The target is a 4Fe-4S Mo/W bis-MGD-type domain-containing protein from Bacillota.

Target sequence, possibly a single domain: MTCIVCPNGCRLTVTGTGENIQVEGALCKKGIDFAVNELTRPMRSLTSTVRTVFPDMPRLPVKTRGEIPKGNMLDAMKIIRRALVTERLKTGDVVIKDVFGTDIVATATM

Starting nanobody, numbered sequentially along its chain: QVQLVESGGGLVQPGRSLRLSCAASGYDISDDYMAWYRQAPGKQRELVASIDFLDRTIYADSVKGRFTISRDNGKNTVYLQMNSLKPEDTAVYYCNVIGTSYWGQGTQVTVSS

Folding the sequences together gives this model.
């Protein structure tokens, strides 16, 4: 892979998996960090609530169907906080489509 | 202390208009969802109209084309313009910050000949 952190454009050779990743060809630590991040992006699930128009259930519990990058968790929470449910939903229904690579789905029926 | 105060209700004849106001204090409405709900005797409280932080609006089918929700962030106030009133619009009208326990006490609207 080619490092894009600086103008040098180092050609990186990456070997190993998981905790045993080695990076060759980097001229700086930023090139090593770039390669590791590209290969090992931590993924997390999220649970939260979304506002509804229904007085009997003002908040609907939701979760990510899959996982999202850890670095996007705060932005995902902002998206969820600003959303509004206007229709009665069932467990598993999509509440918000495609938030950092996954749908946000209801975890309760209303 | 968050306080929502509705005003502008009353008794009117069918076909007439009313404008409801909801003045907020202790809460900045500019970045949130504001809504009007109504509750007729023997019925559940229902959404009439909502307005979001980008001024996008939602209306119940029964009021589309007759009612208009708006807000003035400078006055921290939400409005409901109700035109062509029908007896079926008779209810107590409530202002709410959607998704919260912040409700006004309500204002009565009665449409009767």
């Amino acid at each position: 892979m080619t490092c894009i952190v600086c103008p040098n454009g180092c050609r990186l050779t990456v070997t190993g998996t998981g905790e045993n990743i080695q990076v060759e060809g980097a001229l700086c630590k930023k090139g090593i960090d770039f390669a590791v991040n590209e290969l090992t992006r931590p993924m997390r699930s999220l649970t939260s609530t979304v506002r509804t128009v229904f007085p009997d259930m003002p908040r609907l519990p939701v979760k990510t169907r899959g996982e999202i990058p850890k670095g996007n968790m705060l932005d995902a929470m902002k998206i969820i906080r600003r959303a509004l449910v206007t229709e009665r939903l069932k467990t598993g229904d999509v509440v918000i489509k495609d938030v950092f690579g996954t749908d946000i789905v209801a975890t309760a029926t209303m | 202390q968050v306080q929502l105060v509705e005003s502008g209700g009353g008794l009117v004849q069918p076909g007439r208009s009313l404008r409801l106001s909801c003045a907020a204090s202790g809460y900045d409405i500019s970045d949130d969802y504001m809504a009007w709900y109504r509750q007729a005797p023997g019925k559940q409280r229902e959404l009439v109209a909502s307005i979001d932080f980008l001024d996008r609006t939602i209306y119940a089918d029964s009021v589309k084309g007759r009612f208009t929700i708006s807000r003035d962030n400078g006055k921290n106030t939400v409005y409901l313009q109700m035109n062509s009133l029908k007896p079926e619009d008779t209810a107590v009208y409530y202002c709410n910050v959607i998704g919260t326990s912040y409700w006004g006490q309500g204002t009565q609207v009665t449409v009767s000949s």

All structures and effects here come from computed predictions, not from measurements.

Step 1 combines Tyr33→Leu, Phe53→His and Gly99→Glu in the binder. Tyr33 in CDR1 lies against target Arg51, Arg82 and Leu84 and hydrogen-bonds to the Arg82 backbone. Phe53 in CDR2 rests on target Arg82, and Gly99 in CDR3 makes a backbone hydrogen bond to target Arg59. Should these substitutions be made, recognition of the target is predicted to deteriorate sharply. No reliable pose emerges, and with three contact residues changed together, the loss cannot be assigned to any one.

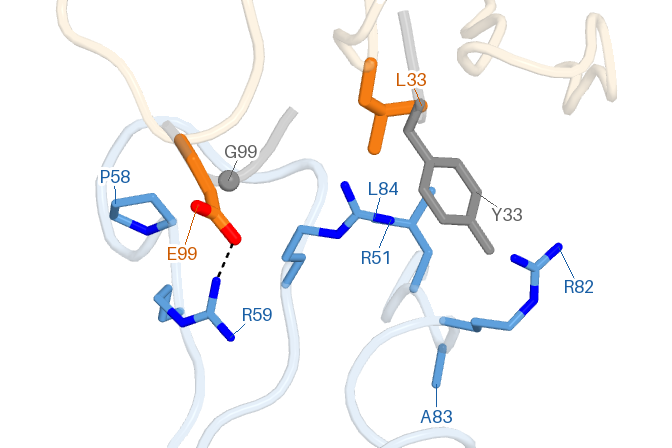
Gly99→Glu and Tyr33→Leu, with old side chains in gray, new ones in orange, and target residues including Arg51, Arg59, Arg82 and Leu84 in blue. Each close-up shows one of several predicted models, with close polar atoms joined by dashes; the discussion ignores those that don't recur across predictions.

Step 2 is Ile98→Tyr in CDR3. The isoleucine contacts target Val53 and Leu84 and forms a backbone hydrogen bond with target Arg51. The substitution renders the binder far less potent in predicted binding. The complex becomes uncertain, perhaps because a large ring fits poorly where a compact aliphatic group sat.

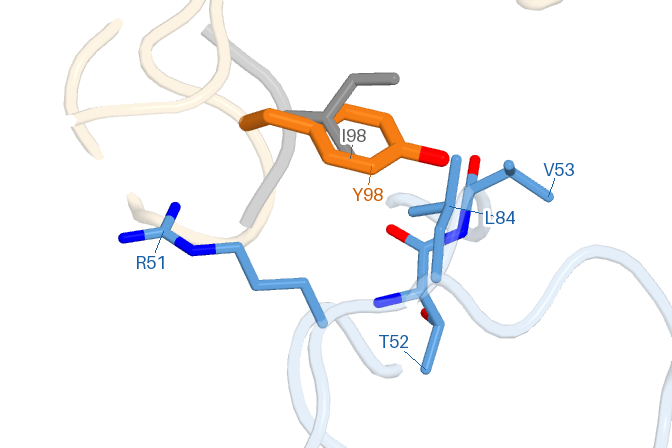
Ile98→Tyr beside target Arg51, Thr52, Val53 and Leu84.

Step 3 makes Tyr33→His, Ile98→Val and Gly99→Ala, at binder positions that together reach target Arg51, Val53, Arg59, Arg82 and Leu84. The combination likely disfavors complex formation. The binder cannot be placed with confidence. Less nonpolar surface at 33 and 98, or less backbone freedom at 99, could each contribute.

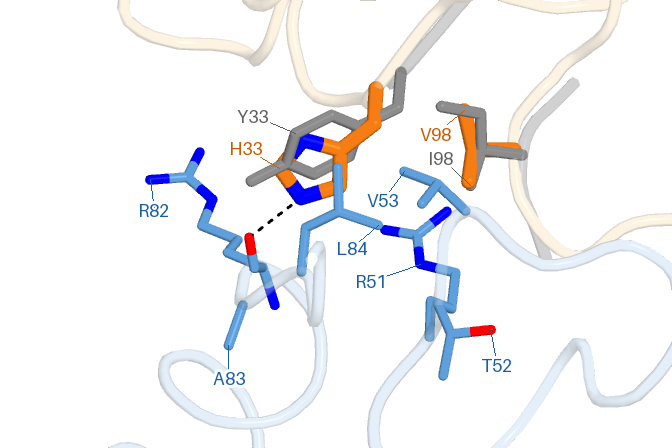
Tyr33→His and Ile98→Val near target Arg51, Val53, Arg82 and Leu84.

Step 4 alters the same three binder contacts with Tyr33→Lys, Ile98→Asp and Gly99→Glu. Should these be made, recognition is expected to deteriorate greatly. There is no dependable pose to inspect. Plausibly, lysine is repelled by the target's arginines, and aspartate is costly to bury beside its valine and leucine.

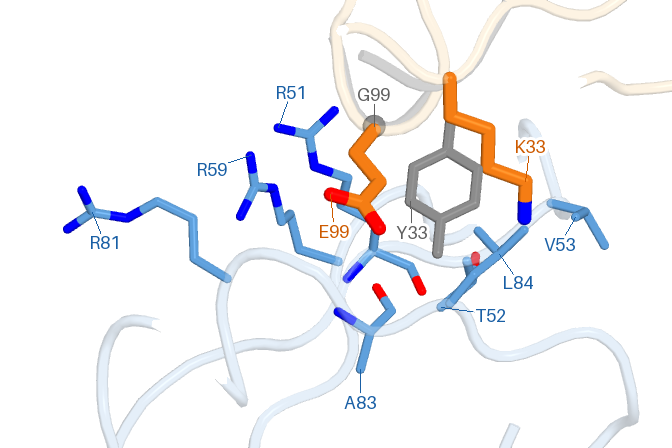
Tyr33→Lys and Gly99→Glu laid onto the earlier pose, near target Arg51, Arg59, Arg81 and Leu84.

Step 5 brings Phe53→Tyr, Ile58→His and Ile98→Gly. Binder Phe53 meets target Arg82, Ile58 in CDR2 grazes target Leu84 and Thr86, and Ile98 sits against target Val53 and Leu84. The set renders the binder much less potent in modelled binding. No convincing complex forms. Removal of the side chain at 98 is a reasonable suspect, though this step does not isolate it.

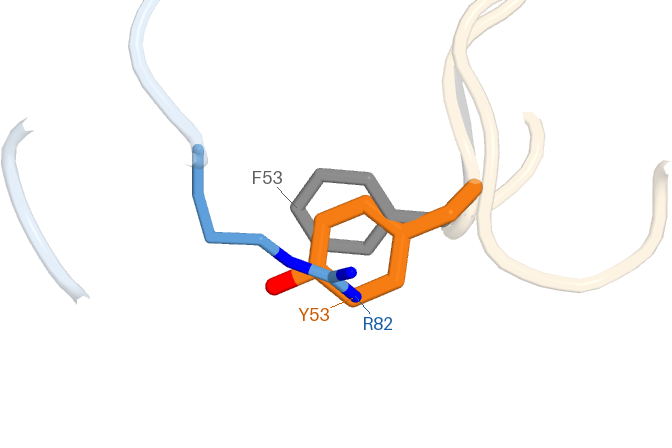
Phe53→Tyr laid onto the earlier pose, beside target Arg82.

Step 6 is Ile98→Ser alone, replacing the binder's contact with target Val53 and Leu84 at that position. It likely disfavors complex formation strongly. The pose is again unreliable. Since both small, polar serine and bulky tyrosine fare badly, the site seems to need isoleucine's shape as well as its hydrophobicity.

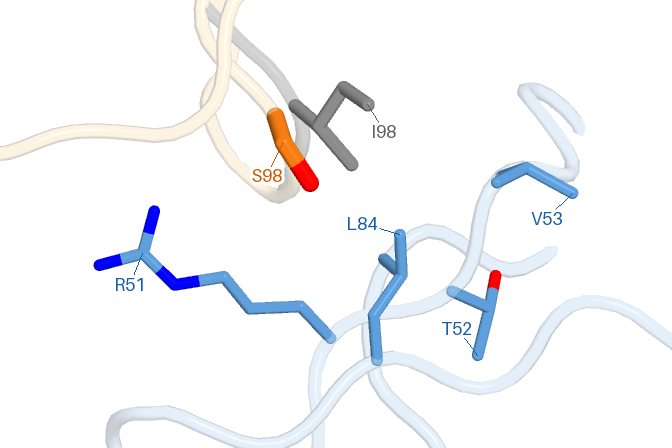
Ile98→Ser laid onto the earlier pose, with target Arg51, Thr52, Val53 and Leu84.

Step 7 is Leu54→Asp in CDR2, where the leucine has no consistent target contact. Should it be made, recognition is predicted to improve, and this variant becomes the current lead. Asp54 forms a salt bridge with target Arg82, so complementary charge probably explains the gain. Elsewhere, binder Asp31 gains a backbone hydrogen bond to target Arg81, and Ile98 shifts its packing from target Val53 to Arg51. Binder Arg56 also comes near the like-charged target Arg82.

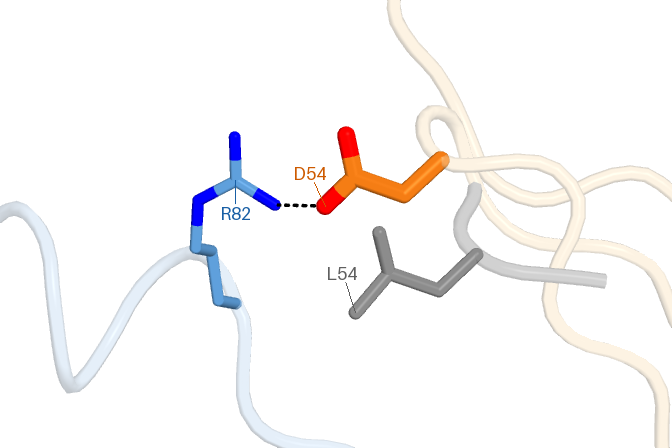
Leu54→Asp beside target Arg82.

Step 8 is Asp55→Gly, at the next CDR2 position, which makes no lasting contact. It renders the binder neither more nor less potent in predicted binding, and is not kept. Glycine does not engage the target either, suggesting that an acid in this loop helps only where it reaches a partner.

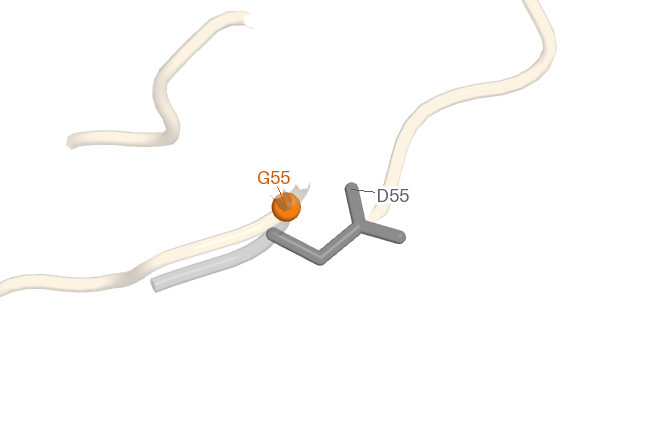
Asp55→Gly, with no target residue close enough to draw.

Step 9 is Asp54→Phe, replacing the binder's salt bridge to target Arg82. It likely disfavors complex formation, so Asp54 stays. The ring does lie against the arginine, but that contact appears to be worth less than a charge pair, consistent with aspartate also outperforming leucine.

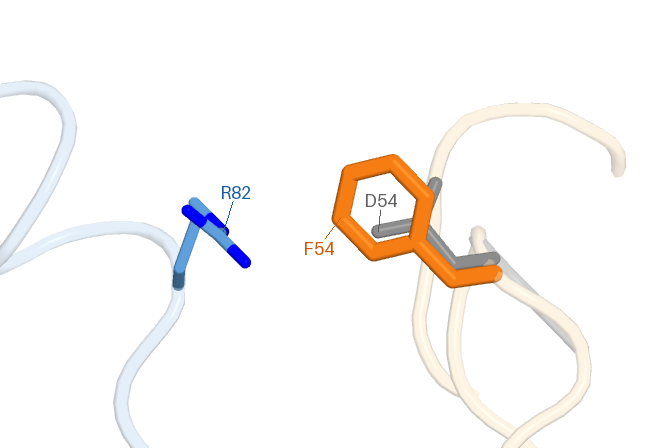
Asp54→Phe beside target Arg82.

Step 10 combines Asp32→Gln, Ser50→Phe and Gly99→Ser. In the current lead, Asp32 in CDR1 forms a salt bridge with target Arg51, and Ser50 in CDR2 brushes target Leu84. Gly99 lightly touches target Arg51, Thr52, Pro58 and Arg59. Should all three be made, predicted recognition will deteriorate severely. The binder has no trustworthy placement. Losing the charge at 32 may matter, as may crowding at either of the other sites.

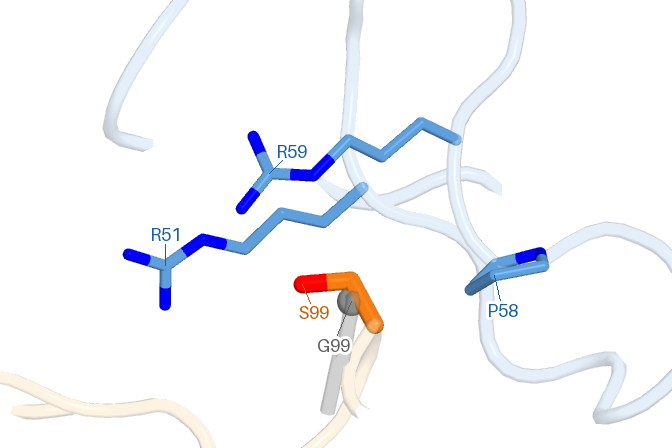
Gly99→Ser near target Arg51, Pro58 and Arg59.

Step 11 is Ser50→His, at the binder residue that just reaches target Leu84. It renders the binder more potent in modelled binding and joins Asp54 in the current lead. Histidine settles against that leucine, probably filling space that serine leaves open. Binder Arg56 is no longer close to target Arg82, which may ease repulsion, while Ile98 loses its packing against target Arg51.

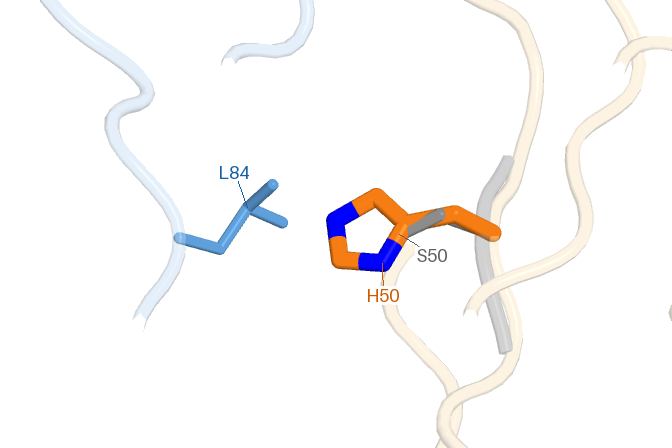
Ser50→His beside target Leu84.

Step 12 makes His50→Ser, Asp54→Leu and Asp55→Gly. Binder His50 contacts target Leu84, Asp54 pairs with target Arg82, and Asp55 has no regular partner. The set likely disfavors complex formation by a wide margin. Serine only skims the leucine, and neither Leu54 nor Gly55 holds a contact. Because Asp55→Gly was neutral alone, undoing the two earlier gains is the probable cause.

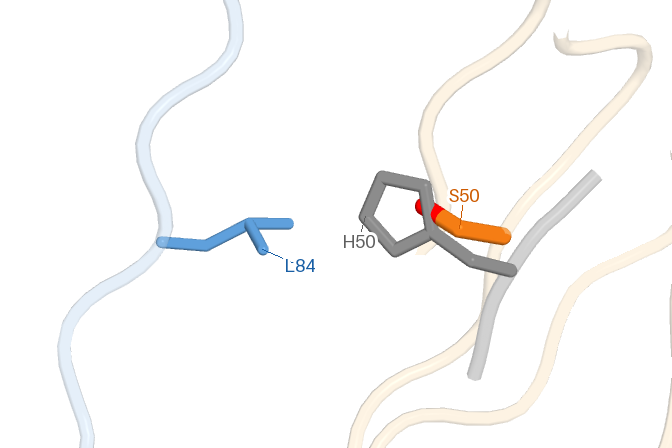
His50→Ser beside target Leu84.

Step 13 is Ile58→Asn, at a CDR2 position with no persistent contact in the current lead. Should it be made, recognition is expected to continue essentially unaltered, and it is not adopted. Asparagine finds no partner either. The salt bridge from binder Asp54 to target Arg82 disappears without evident cost, a caution against leaning too hard on one modelled contact.

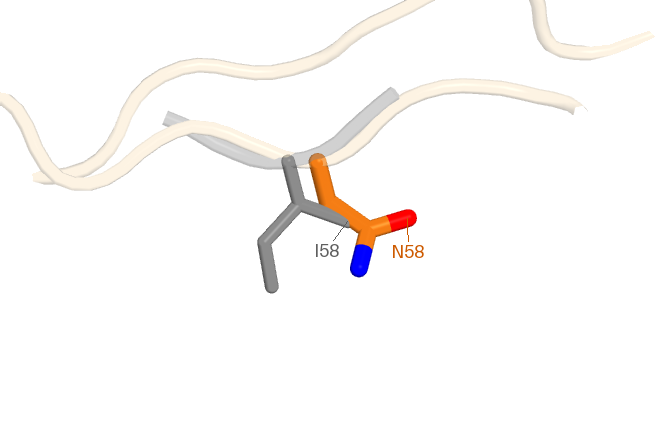
Ile58→Asn, with no target residue near enough to show.

Step 14 is Ile98→Gly alone. The binder's isoleucine now makes only glancing contact with target Arg51, Thr52 and Leu84. The substitution renders the binder far less potent in predicted binding. No credible pose remains. Such light contacts do not explain so large a loss, so the side chain may also help hold CDR3 in shape.

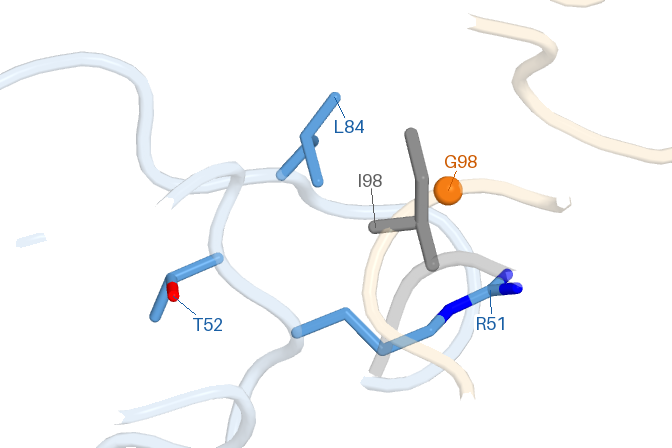
Ile98→Gly near target Arg51, Thr52 and Leu84.

Step 15 joins Asp55→Gly and Ile58→Asn in CDR2 with Ser101→Asp in CDR3. None of the old residues touches the target consistently. The combination likely favors complex formation, and all three enter the current lead. Asp101 grazes target Pro58, binder Asp31 gains a backbone hydrogen bond to target Arg51, and Gly55 and Asn58 remain unengaged. Those two were neutral separately, which points toward Asp101, perhaps through attraction to an arginine-rich surface. It is not tested alone, however, and a joint effect is possible.

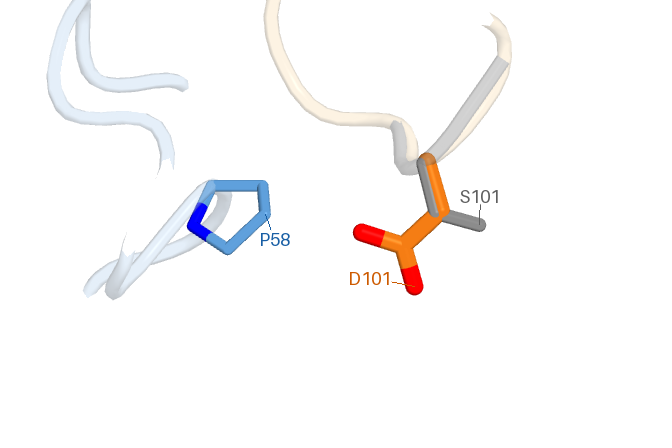
Ser101→Asp near target Pro58.

Step 16 makes Asp31→Glu, Asp54→Gly and Gly99→Lys. Asp31 in CDR1 has backbone hydrogen bonds to target Arg51 and Arg81, Asp54 pairs with target Arg82, and Gly99 has a backbone hydrogen bond to target Arg59. Should these be made, recognition is predicted to deteriorate steeply, so the current lead stands. The pose becomes uncertain. Removing a salt bridge and placing lysine among arginines are both plausible causes.

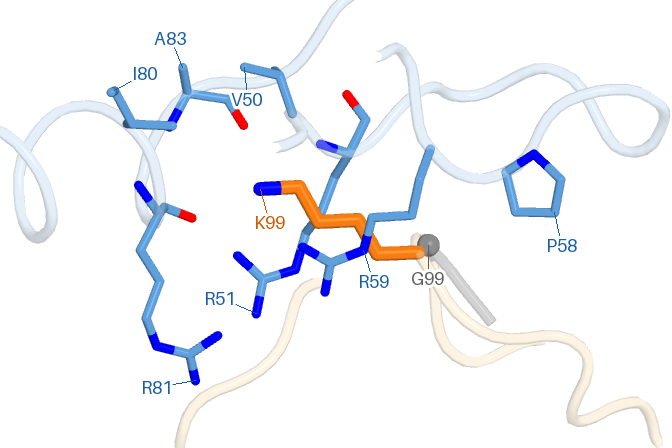
Gly99→Lys laid onto the earlier pose, near target Arg51, Pro58, Arg59 and Arg81.

The best design overall comes from step 15 and carries Ser50→His, Leu54→Asp, Asp55→Gly, Ile58→Asn and Ser101→Asp. Its predicted binding is far better than that of the starting nanobody, with moderate confidence in the modelled interface.

Final sequence: QVQLVESGGGLVQPGRSLRLSCAASGYDISDDYMAWYRQAPGKQRELVAHIDFDGRTNYADSVKGRFTISRDNGKNTVYLQMNSLKPEDTAVYYCNVIGTDYWGQGTQVTVSS

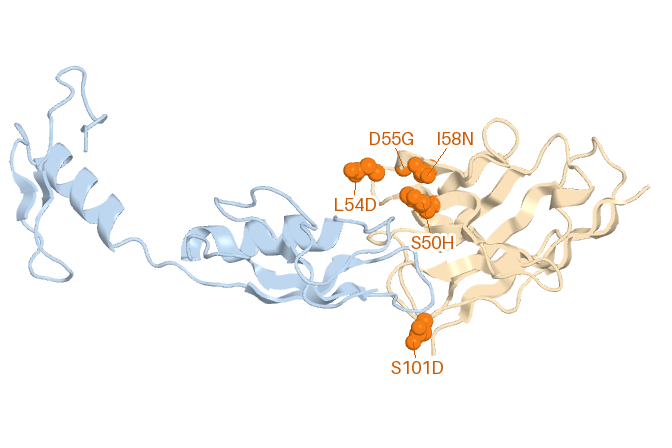
The whole final complex, with the target in pale blue, the binder in pale orange, and side chains that differ from the start as orange spheres.

The predictions favor a binder that meets this target's arginines with well-placed acids and covers the nonpolar residues around them. Binder Asp32 pairs with Arg51 on a target strand, and Asp54 with Arg82 on a target helix, where aspartate does better than leucine or phenylalanine. Aromatic side chains supply much of the packing. Binder Tyr33 lies against target Arg51 and Leu84 while bonding to the Arg82 backbone, and Phe53 rests on target Arg82. Histidine is preferred to serine at binder position 50, although its packing against target Leu84 is not a firm feature of the final model.

In CDR3, the predictions favor keeping Ile98, since tyrosine, serine and glycine each cost heavily. Binder Gly99 makes a backbone hydrogen bond to target Arg59, as Asp31 does to target Arg51 and Arg81. Keeping these is prudent, but like positions 32, 33 and 53 they are changed only in combinations. The binder's framework residues Tyr37, Leu47 and Trp103 cover target Val53 and Pro55 and remain untested, while positions 55 and 58 tolerate glycine and asparagine respectively. The things to avoid are replacing Ile98, removing the paired acids and, more tentatively, adding positive charge to an interface where binder Arg56 again sits close to target Arg82.